The target is a cyclophilin-like domain-containing protein from Uliginosibacterium, possibly a single domain of it, with this sequence: MKIRLLIHGQVIPATLYDNSSARDFYTMLPLTLALEDYAATEKIGYPPRKLDTTAAPEGHAPAVGDITYYAPWGNLALFHKGFRYSSGLVSLGKIESGVELLRLSGKVAVVVERVE

Its site spans several strands and their neighbouring loops, and mixes aromatic, polar and charged side chains.

The binder is an 84-residue minibinder that begins without a reliably modelled position on the target. Its starting sequence is: GLLDNARDAYRWFVRHYRKVRRDPDGDAANLLEDLDRFLVPLRERQYPEVLAEGTPADVRAFERLWRRFRRLRAAVEAEVRRRQ

Predicted complex (target, then binder):
């Protein structure tokens, strides 16, 4: 499922995987999210509701560009640096290019939308 | 409500702990790290917000939930030691 992120007027192409949690996220697009820094590894934002993660694997080891959902807090996590395996982390998709825009420090608004 | 996400997380961590405990190859050390990564912002960010904006009942509910998390952490830590 093709999507894009709009940050500071820049288009960031991304792909959602064909899994139930990613499809659930896809159904709520378009979204405007306030992203903020979490640790040195990721930007996080809160969708308007929790995703359905009942069929998700127990966890995931994120890589650069991963679009994920952290079930215990109910936040999206967009990784711009790799991190060790975390239980409760659900892989939704990946950023195809432009991940460096997530490394700029500070809060940023992102628009997430389907590519038609 | 103010504490719904933290209560849901507690239930999620209890379910995950039970799965790890039943699995001879389960990674209790990784669960302990995940739990600590969750608990730091719970204490450092959410608790101050509860103190500032919550009712006295919200504060008591947070403190009860925090004690439950501390007991869970102790159980996970004991499991780490048993597997060493």
């Amino acid at each position: 499922m093709k999507i894009r992120l709009l940050i500071h007027g820049q288009v960031i192409p991304a792909t959602l995987y064909d899994n139930s949690s990613a499809r659930d996220f896809y159904t709520m697009l378009p979204l405007t999210l306030a992203l903020e820094d979490y640790a040195a590894t990721e930007k996080i934002g809160y969708p308007p509701r929790k995703l359905d993660t009942t069929a998700a694997p127990e966890g995931h080891a994120p890589a650069v560009g991963d679009i994920t959902y952290y079930a215990p807090w109910g936040n999206l996590a967009l990784f711009h640096k790799g991190f060790r395996y975390s239980s409760g982390l659900v892989s939704l998709g990946k950023i195809e290019s432009g991940v460096e825009l997530l490394r700029l420090s500070g809060k940023v608004a992102v628009v997430v939308e389907r590519v038609e | 409500g103010l504490l719904d996400n933290a209560r849901d997380a507690y239930r999620w961590f209890v379910r995950h702990y039970r799965k790890v405990r039943r699995d001879p190859d389960g990674d209790a050390a990784n669960l302990l790290e995940d739990l600590d990564r969750f608990l730091v912002p719970l204490r450092e960010r959410q608790y101050p917000e509860v103190l500032a904006e919550g009712t006295p009942a919200d504060v008591r509910a947070f403190e009860r939930l925090w004690r439950r998390f501390r007991r869970l952490r102790a159980a996970v830590e004991a499991e780490v030691r048993r597997r060493q």

Every structure and binding effect described here is a computed prediction, and nothing has been measured.

Problem: What does N30K, in the binder's second helix, do to the starting design?

Solution: The variant is inferior by the score and is dropped. Lysine adds a positive charge, but neither version docks convincingly, so contacts cannot explain the difference.

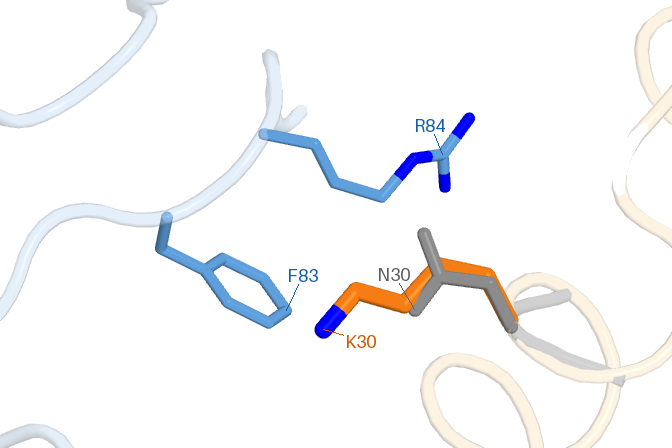
N30K near target Phe83 and Arg84, with the old binder laid onto the new pose, the old side chain gray, the new one orange and target residues blue. Dashes in these pictures mark polar contacts in a single prediction; the text counts only contacts that most of the models share.

Problem: How does E33A+Q46Y, both in the second helix, fare?

Solution: It is far superior by the score and becomes the best design so far. A credible pose appears, with the backbone of binder Ala33 hydrogen-bonding to target Arg84 and binder Tyr46 resting against target Trp73. The swaps arrive together, so neither can claim the credit alone.

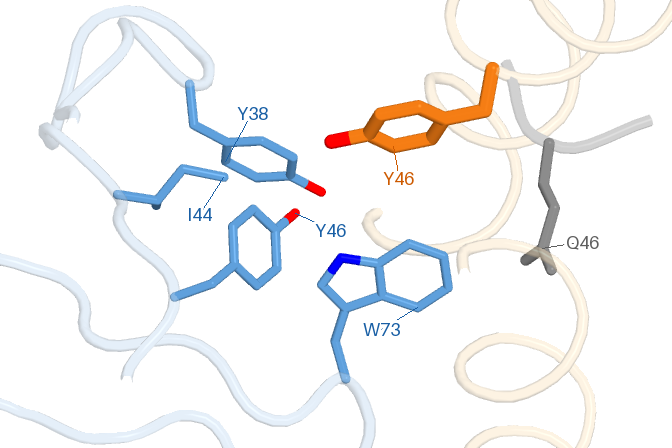
Q46Y with target Tyr38, Ile44, Tyr46 and Trp73.

Problem: What follows from P41V in the same helix?

Solution: The swap is predicted to be deleterious, so proline stays. Both residues lie against target Tyr38, and valine usually suits a helix better than proline does, which leaves the decline unexplained.

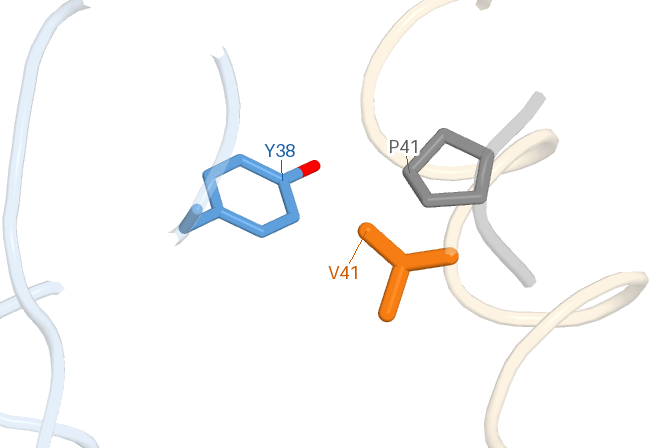
P41V beside target Tyr38.

Problem: What happens with W12Q in the first helix?

Solution: This variant is far inferior by the score and is discarded. Binder Trp12 covers target Pro72, Ser87 and Gly88, whereas glutamine leaves no dependable pose. The broad indole ring probably bridges these two loops as a slim, polar side chain cannot.

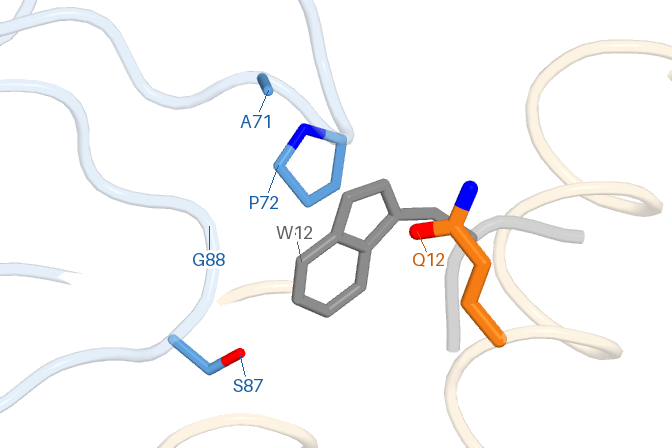
W12Q with target Ala71, Pro72, Ser87 and Gly88.

Problem: How does N5R+N30E, one swap in each of these helices, compare?

Solution: The pair is predicted to be neutral and is not kept. Binder Asn5 touches only target Trp73; Arg5 also reaches target Tyr46 and hydrogen-bonds to the Trp73 backbone. Meanwhile, binder position 30 trades a hydrogen bond to target Arg84 for contact with Tyr85, and binder Ala6 leaves Trp73. Gains and losses may cancel.

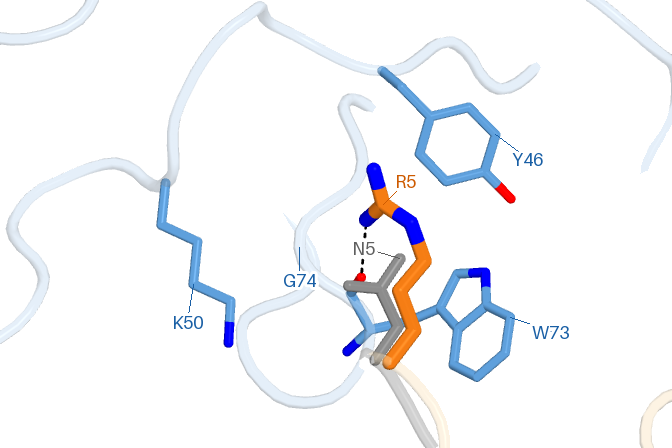
N5R with target Tyr46, Lys50, Trp73 and Gly74.

Problem: What is the effect of R37Y in the second helix?

Solution: The score is about level, and arginine remains. Tyrosine preserves the hydrogen bonds to target Tyr38 and Thr41 and the packing against Tyr38 and Phe83. It gives up a salt bridge to target Glu42 but meets Ala39, apparently an even exchange.

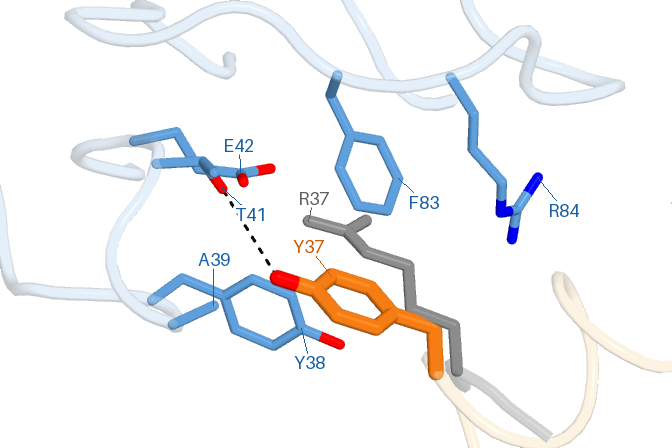
R37Y with target Tyr38, Ala39, Thr41, Glu42, Phe83 and Arg84.

Problem: How does the first helix take N5P?

Solution: Proline is inferior by the score and is set aside. Binder Asn5 leans on target Trp73, but the variant has no trustworthy placement. Proline lacks a backbone amide hydrogen and may distort the helix here.

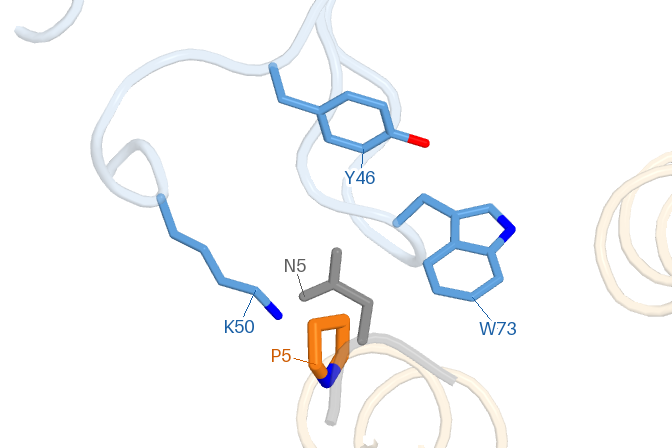
N5P near target Tyr46, Lys50 and Trp73.

Problem: What comes of N5W+W12Q+F13V+N30Y, spread over the first two helices?

Solution: The set is predicted to be strongly deleterious and is rejected. The pose becomes uncertain, where previously binder Asn5 met target Trp73, Trp12 spanned two target loops, Phe13 grazed target Tyr70 and Pro72, and Asn30 hydrogen-bonded to target Arg84. W12Q is damaging alone and could suffice, so the other swaps cannot be judged.

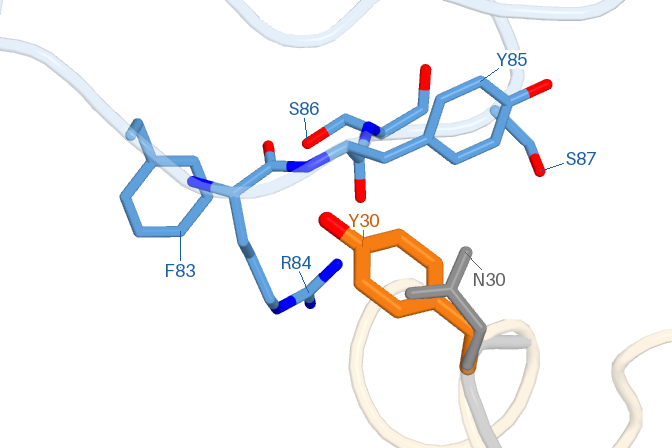
N30Y, with the variant laid onto the earlier design's pose, near target Phe83, Arg84, Tyr85, Ser86 and Ser87.

Problem: What does N5R do by itself?

Solution: It is superior by the score and is carried forward. The longer side chain keeps target Trp73, adds Tyr46 and hydrogen-bonds to the backbones of Trp73 and Gly74, whose carbonyls suit arginine's donor groups. Binder Lys19 gains a salt bridge to target Glu58, although binder Ala6 leaves Trp73. N30E therefore seems to offset this benefit in the earlier pair.

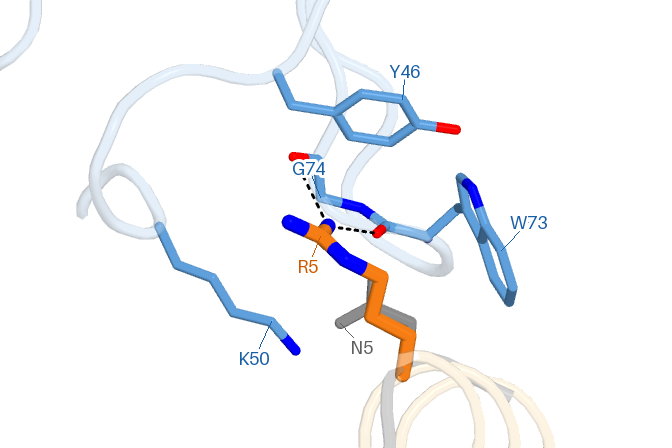
N5R beside target Tyr46, Lys50, Trp73 and Gly74.

Problem: Where does P41F, in the second helix, leave the design?

Solution: Predicted to be beneficial, it joins the best design so far. Proline touches only target Tyr38, while phenylalanine also reaches Trp73, and binder Phe38 now meets target Tyr70. Hydrogen bonds from binder Arg37 to target Thr41 and between the two chains' Tyr46 residues disappear. The ring's reach, which valine lacks, plausibly outweighs them.

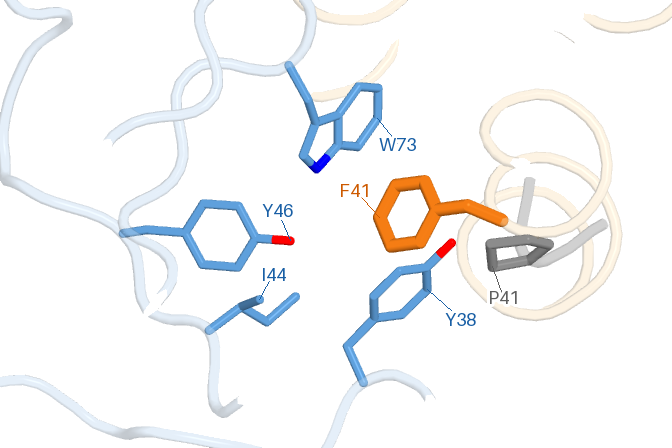
P41F with target Tyr38, Ile44, Tyr46 and Trp73.

Problem: What about A9E in the first helix?

Solution: It is far inferior by the score, so alanine stays. Binder Ala9 sits against target Pro72, and with glutamate the binder has no settled placement. The spot probably has little room for a longer, charged group.

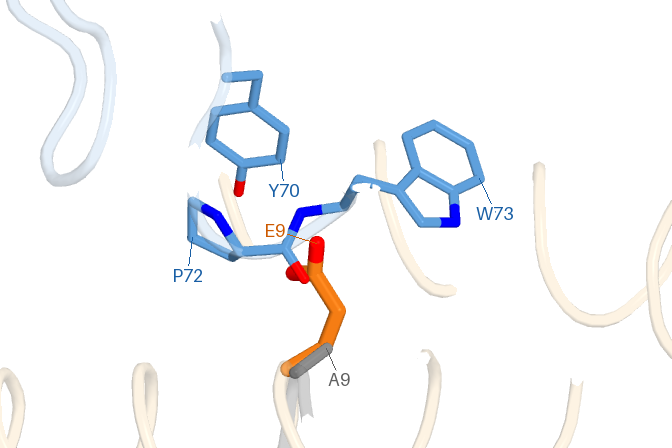
A9E with target Tyr70, Pro72 and Trp73.

Problem: How does D34R, a charge reversal in the second helix, turn out?

Solution: The prediction is strongly deleterious, and aspartate is retained. Binder Asp34 forms a salt bridge with target Arg84, touches Ser86 and hydrogen-bonds to Ser87. Arginine yields no reliable pose, likely because it brings positive charge toward Arg84 and cannot accept those hydrogen bonds.

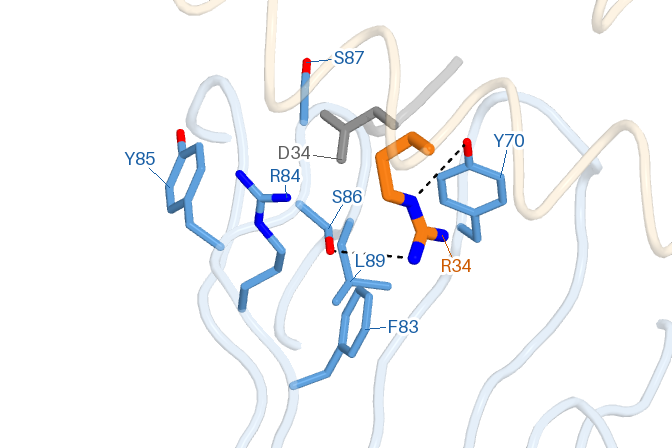
D34R with target Tyr70, Phe83, Arg84, Tyr85, Ser86, Ser87 and Leu89.

Problem: What happens when Y46Q restores the binder's original glutamine?

Solution: The variant is superior by the score and is adopted. Both side chains contact target Trp73, so the contacts offer no clear reason. Tyrosine is evidently dispensable here, despite belonging to an earlier successful pair.

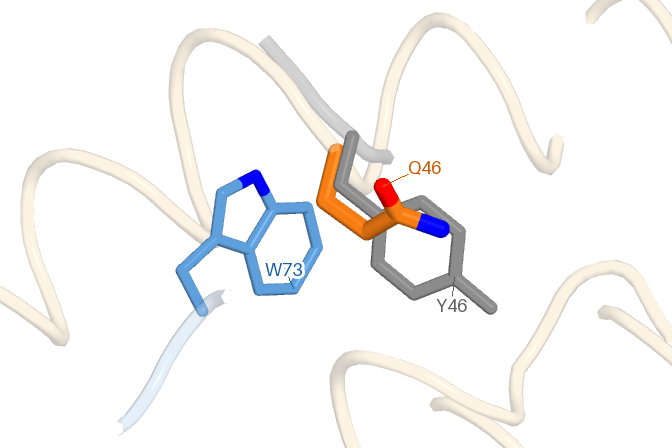
Y46Q beside target Trp73.

Problem: What does W12H, exchanging one ring for another, bring?

Solution: Histidine is far inferior by the score and is not kept. It still meets target Pro72 and Ser87 but misses Gly88. Binder His16 and Asp34 each lose a hydrogen bond to Ser87, and binder Phe38 leaves target Tyr70, despite new contacts at binder positions 30, 34 and 37. As with glutamine, the replacement seems too small.

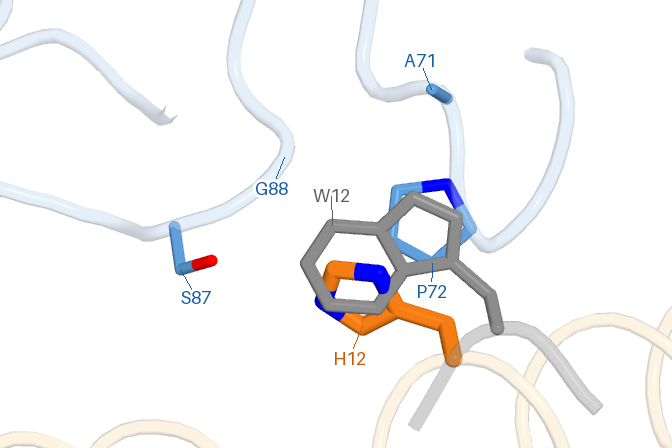
W12H with target Ala71, Pro72, Ser87 and Gly88.

Problem: How does H16L+L31M+F38Q+Q46L, across the first two helices, perform?

Solution: The combination is predicted to be beneficial, and all four swaps are kept. Binder Gln38 hydrogen-bonds to target Tyr70 and Trp73, where phenylalanine only packed. Binder Leu16 touches target Ser87 but lacks histidine's hydrogen bonds to it and Glu58. Binder Leu46 merely brushes Trp73, and position 31 makes no lasting contact either way.

Elsewhere, binder Leu2 settles onto target Tyr46 and Trp73, and binder Arg5 bonds to the target's Pro47 backbone, while binder Ala33 and Asp34 lose hydrogen bonds. No single swap can be credited.

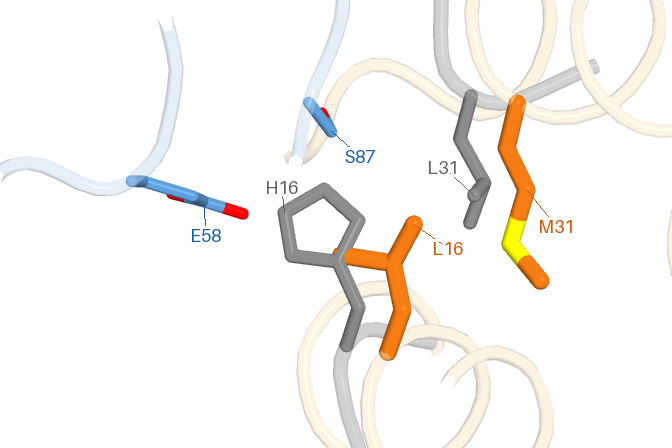
H16L+L31M with target Glu58 and Ser87.

Problem: What results from L16R+Q38I+R45Q+E49R in the same helices?

Solution: By the score it is far inferior, and it is discarded. Binder Ile38 touches target Trp73 but cannot make glutamine's hydrogen bonds, and binder Gln45 forfeits arginine's salt bridge to target Glu36. Binder position 16 still meets target Ser87, and position 49 has no steady partner. The recent Leu2 and Arg5 gains vanish, though binder Ala33 and Arg37 regain polar contacts. The lost bonds may matter, but blame cannot be divided.

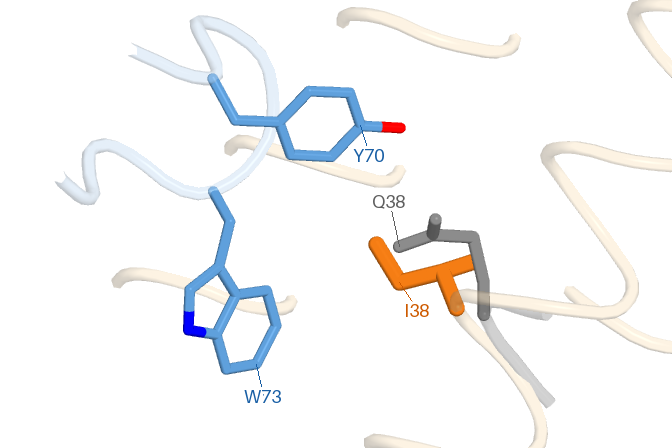
Q38I with target Tyr70 and Trp73.

Problem: How does the design respond to A6L in the first helix?

Solution: The swap is predicted to be strongly deleterious and is dropped. Either residue touches target Trp73, but with leucine, binder Leu2 loses its packing and Arg5 its bond to target Pro47. Binder Asn30 and Asp34 gain bonds to target Ser87, suggesting that the extra bulk tilts the binder toward that loop.

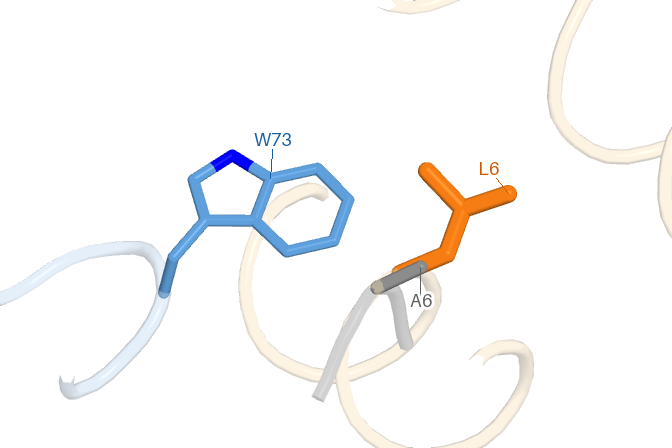
A6L beside target Trp73.

Problem: What does L2T, near the start of the first helix, do?

Solution: Threonine is inferior by the score, so leucine stays. Binder Leu2 lies against target Tyr46 and Trp73, whereas the shorter, more polar threonine only skims Trp73. Binder Arg5 also loses its hydrogen bonds to the target backbone, which gains at binder positions 16, 30 and 34 apparently cannot repay.

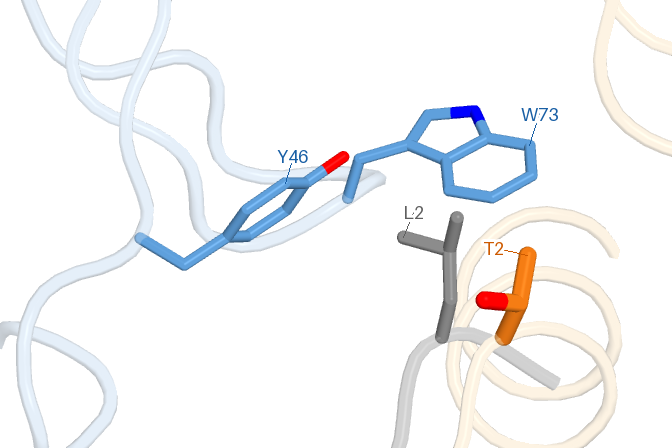
L2T with target Tyr46 and Trp73.

The best design overall carries N5R+H16L+L31M+E33A+F38Q+P41F+Q46L. It is far superior to the start by the score, and its interface is confidently predicted. Its sequence is: GLLDRARDAYRWFVRLYRKVRRDPDGDAANMLADLDRQLVFLRERLYPEVLAEGTPADVRAFERLWRRFRRLRAAVEAEVRRRQ

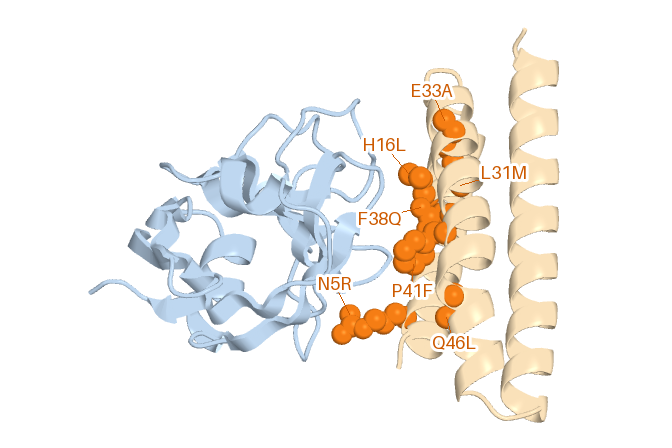
The whole final complex, with the target pale blue, the binder pale orange and side chains that differ from the start as orange spheres.

The predictions favor a binder that surrounds target Trp73 and Pro72 with two helices. On the binder's first helix, they favor hydrophobic Leu2 against target Tyr46 and Trp73, Arg5 donating hydrogen bonds to the target backbone, small alanines at positions 6 and 9, and broad Trp12 stretching from target Pro72 to Ser87 and Gly88.

On the second helix, they favor acidic Asp34 facing target Arg84 and aromatic Phe41 reaching target Tyr38 and Trp73. Binder Gln38, bonded to target Tyr70 and Trp73, and binder Arg45, paired with target Glu36, also fit, although their support comes only from combined swaps.

The changes to avoid in the binder, by these predictions, are added bulk at position 6, a long acidic side chain at 9, smaller replacements for Trp12, positive charge at 34, proline at 5, valine at 41 and a short polar residue at 2.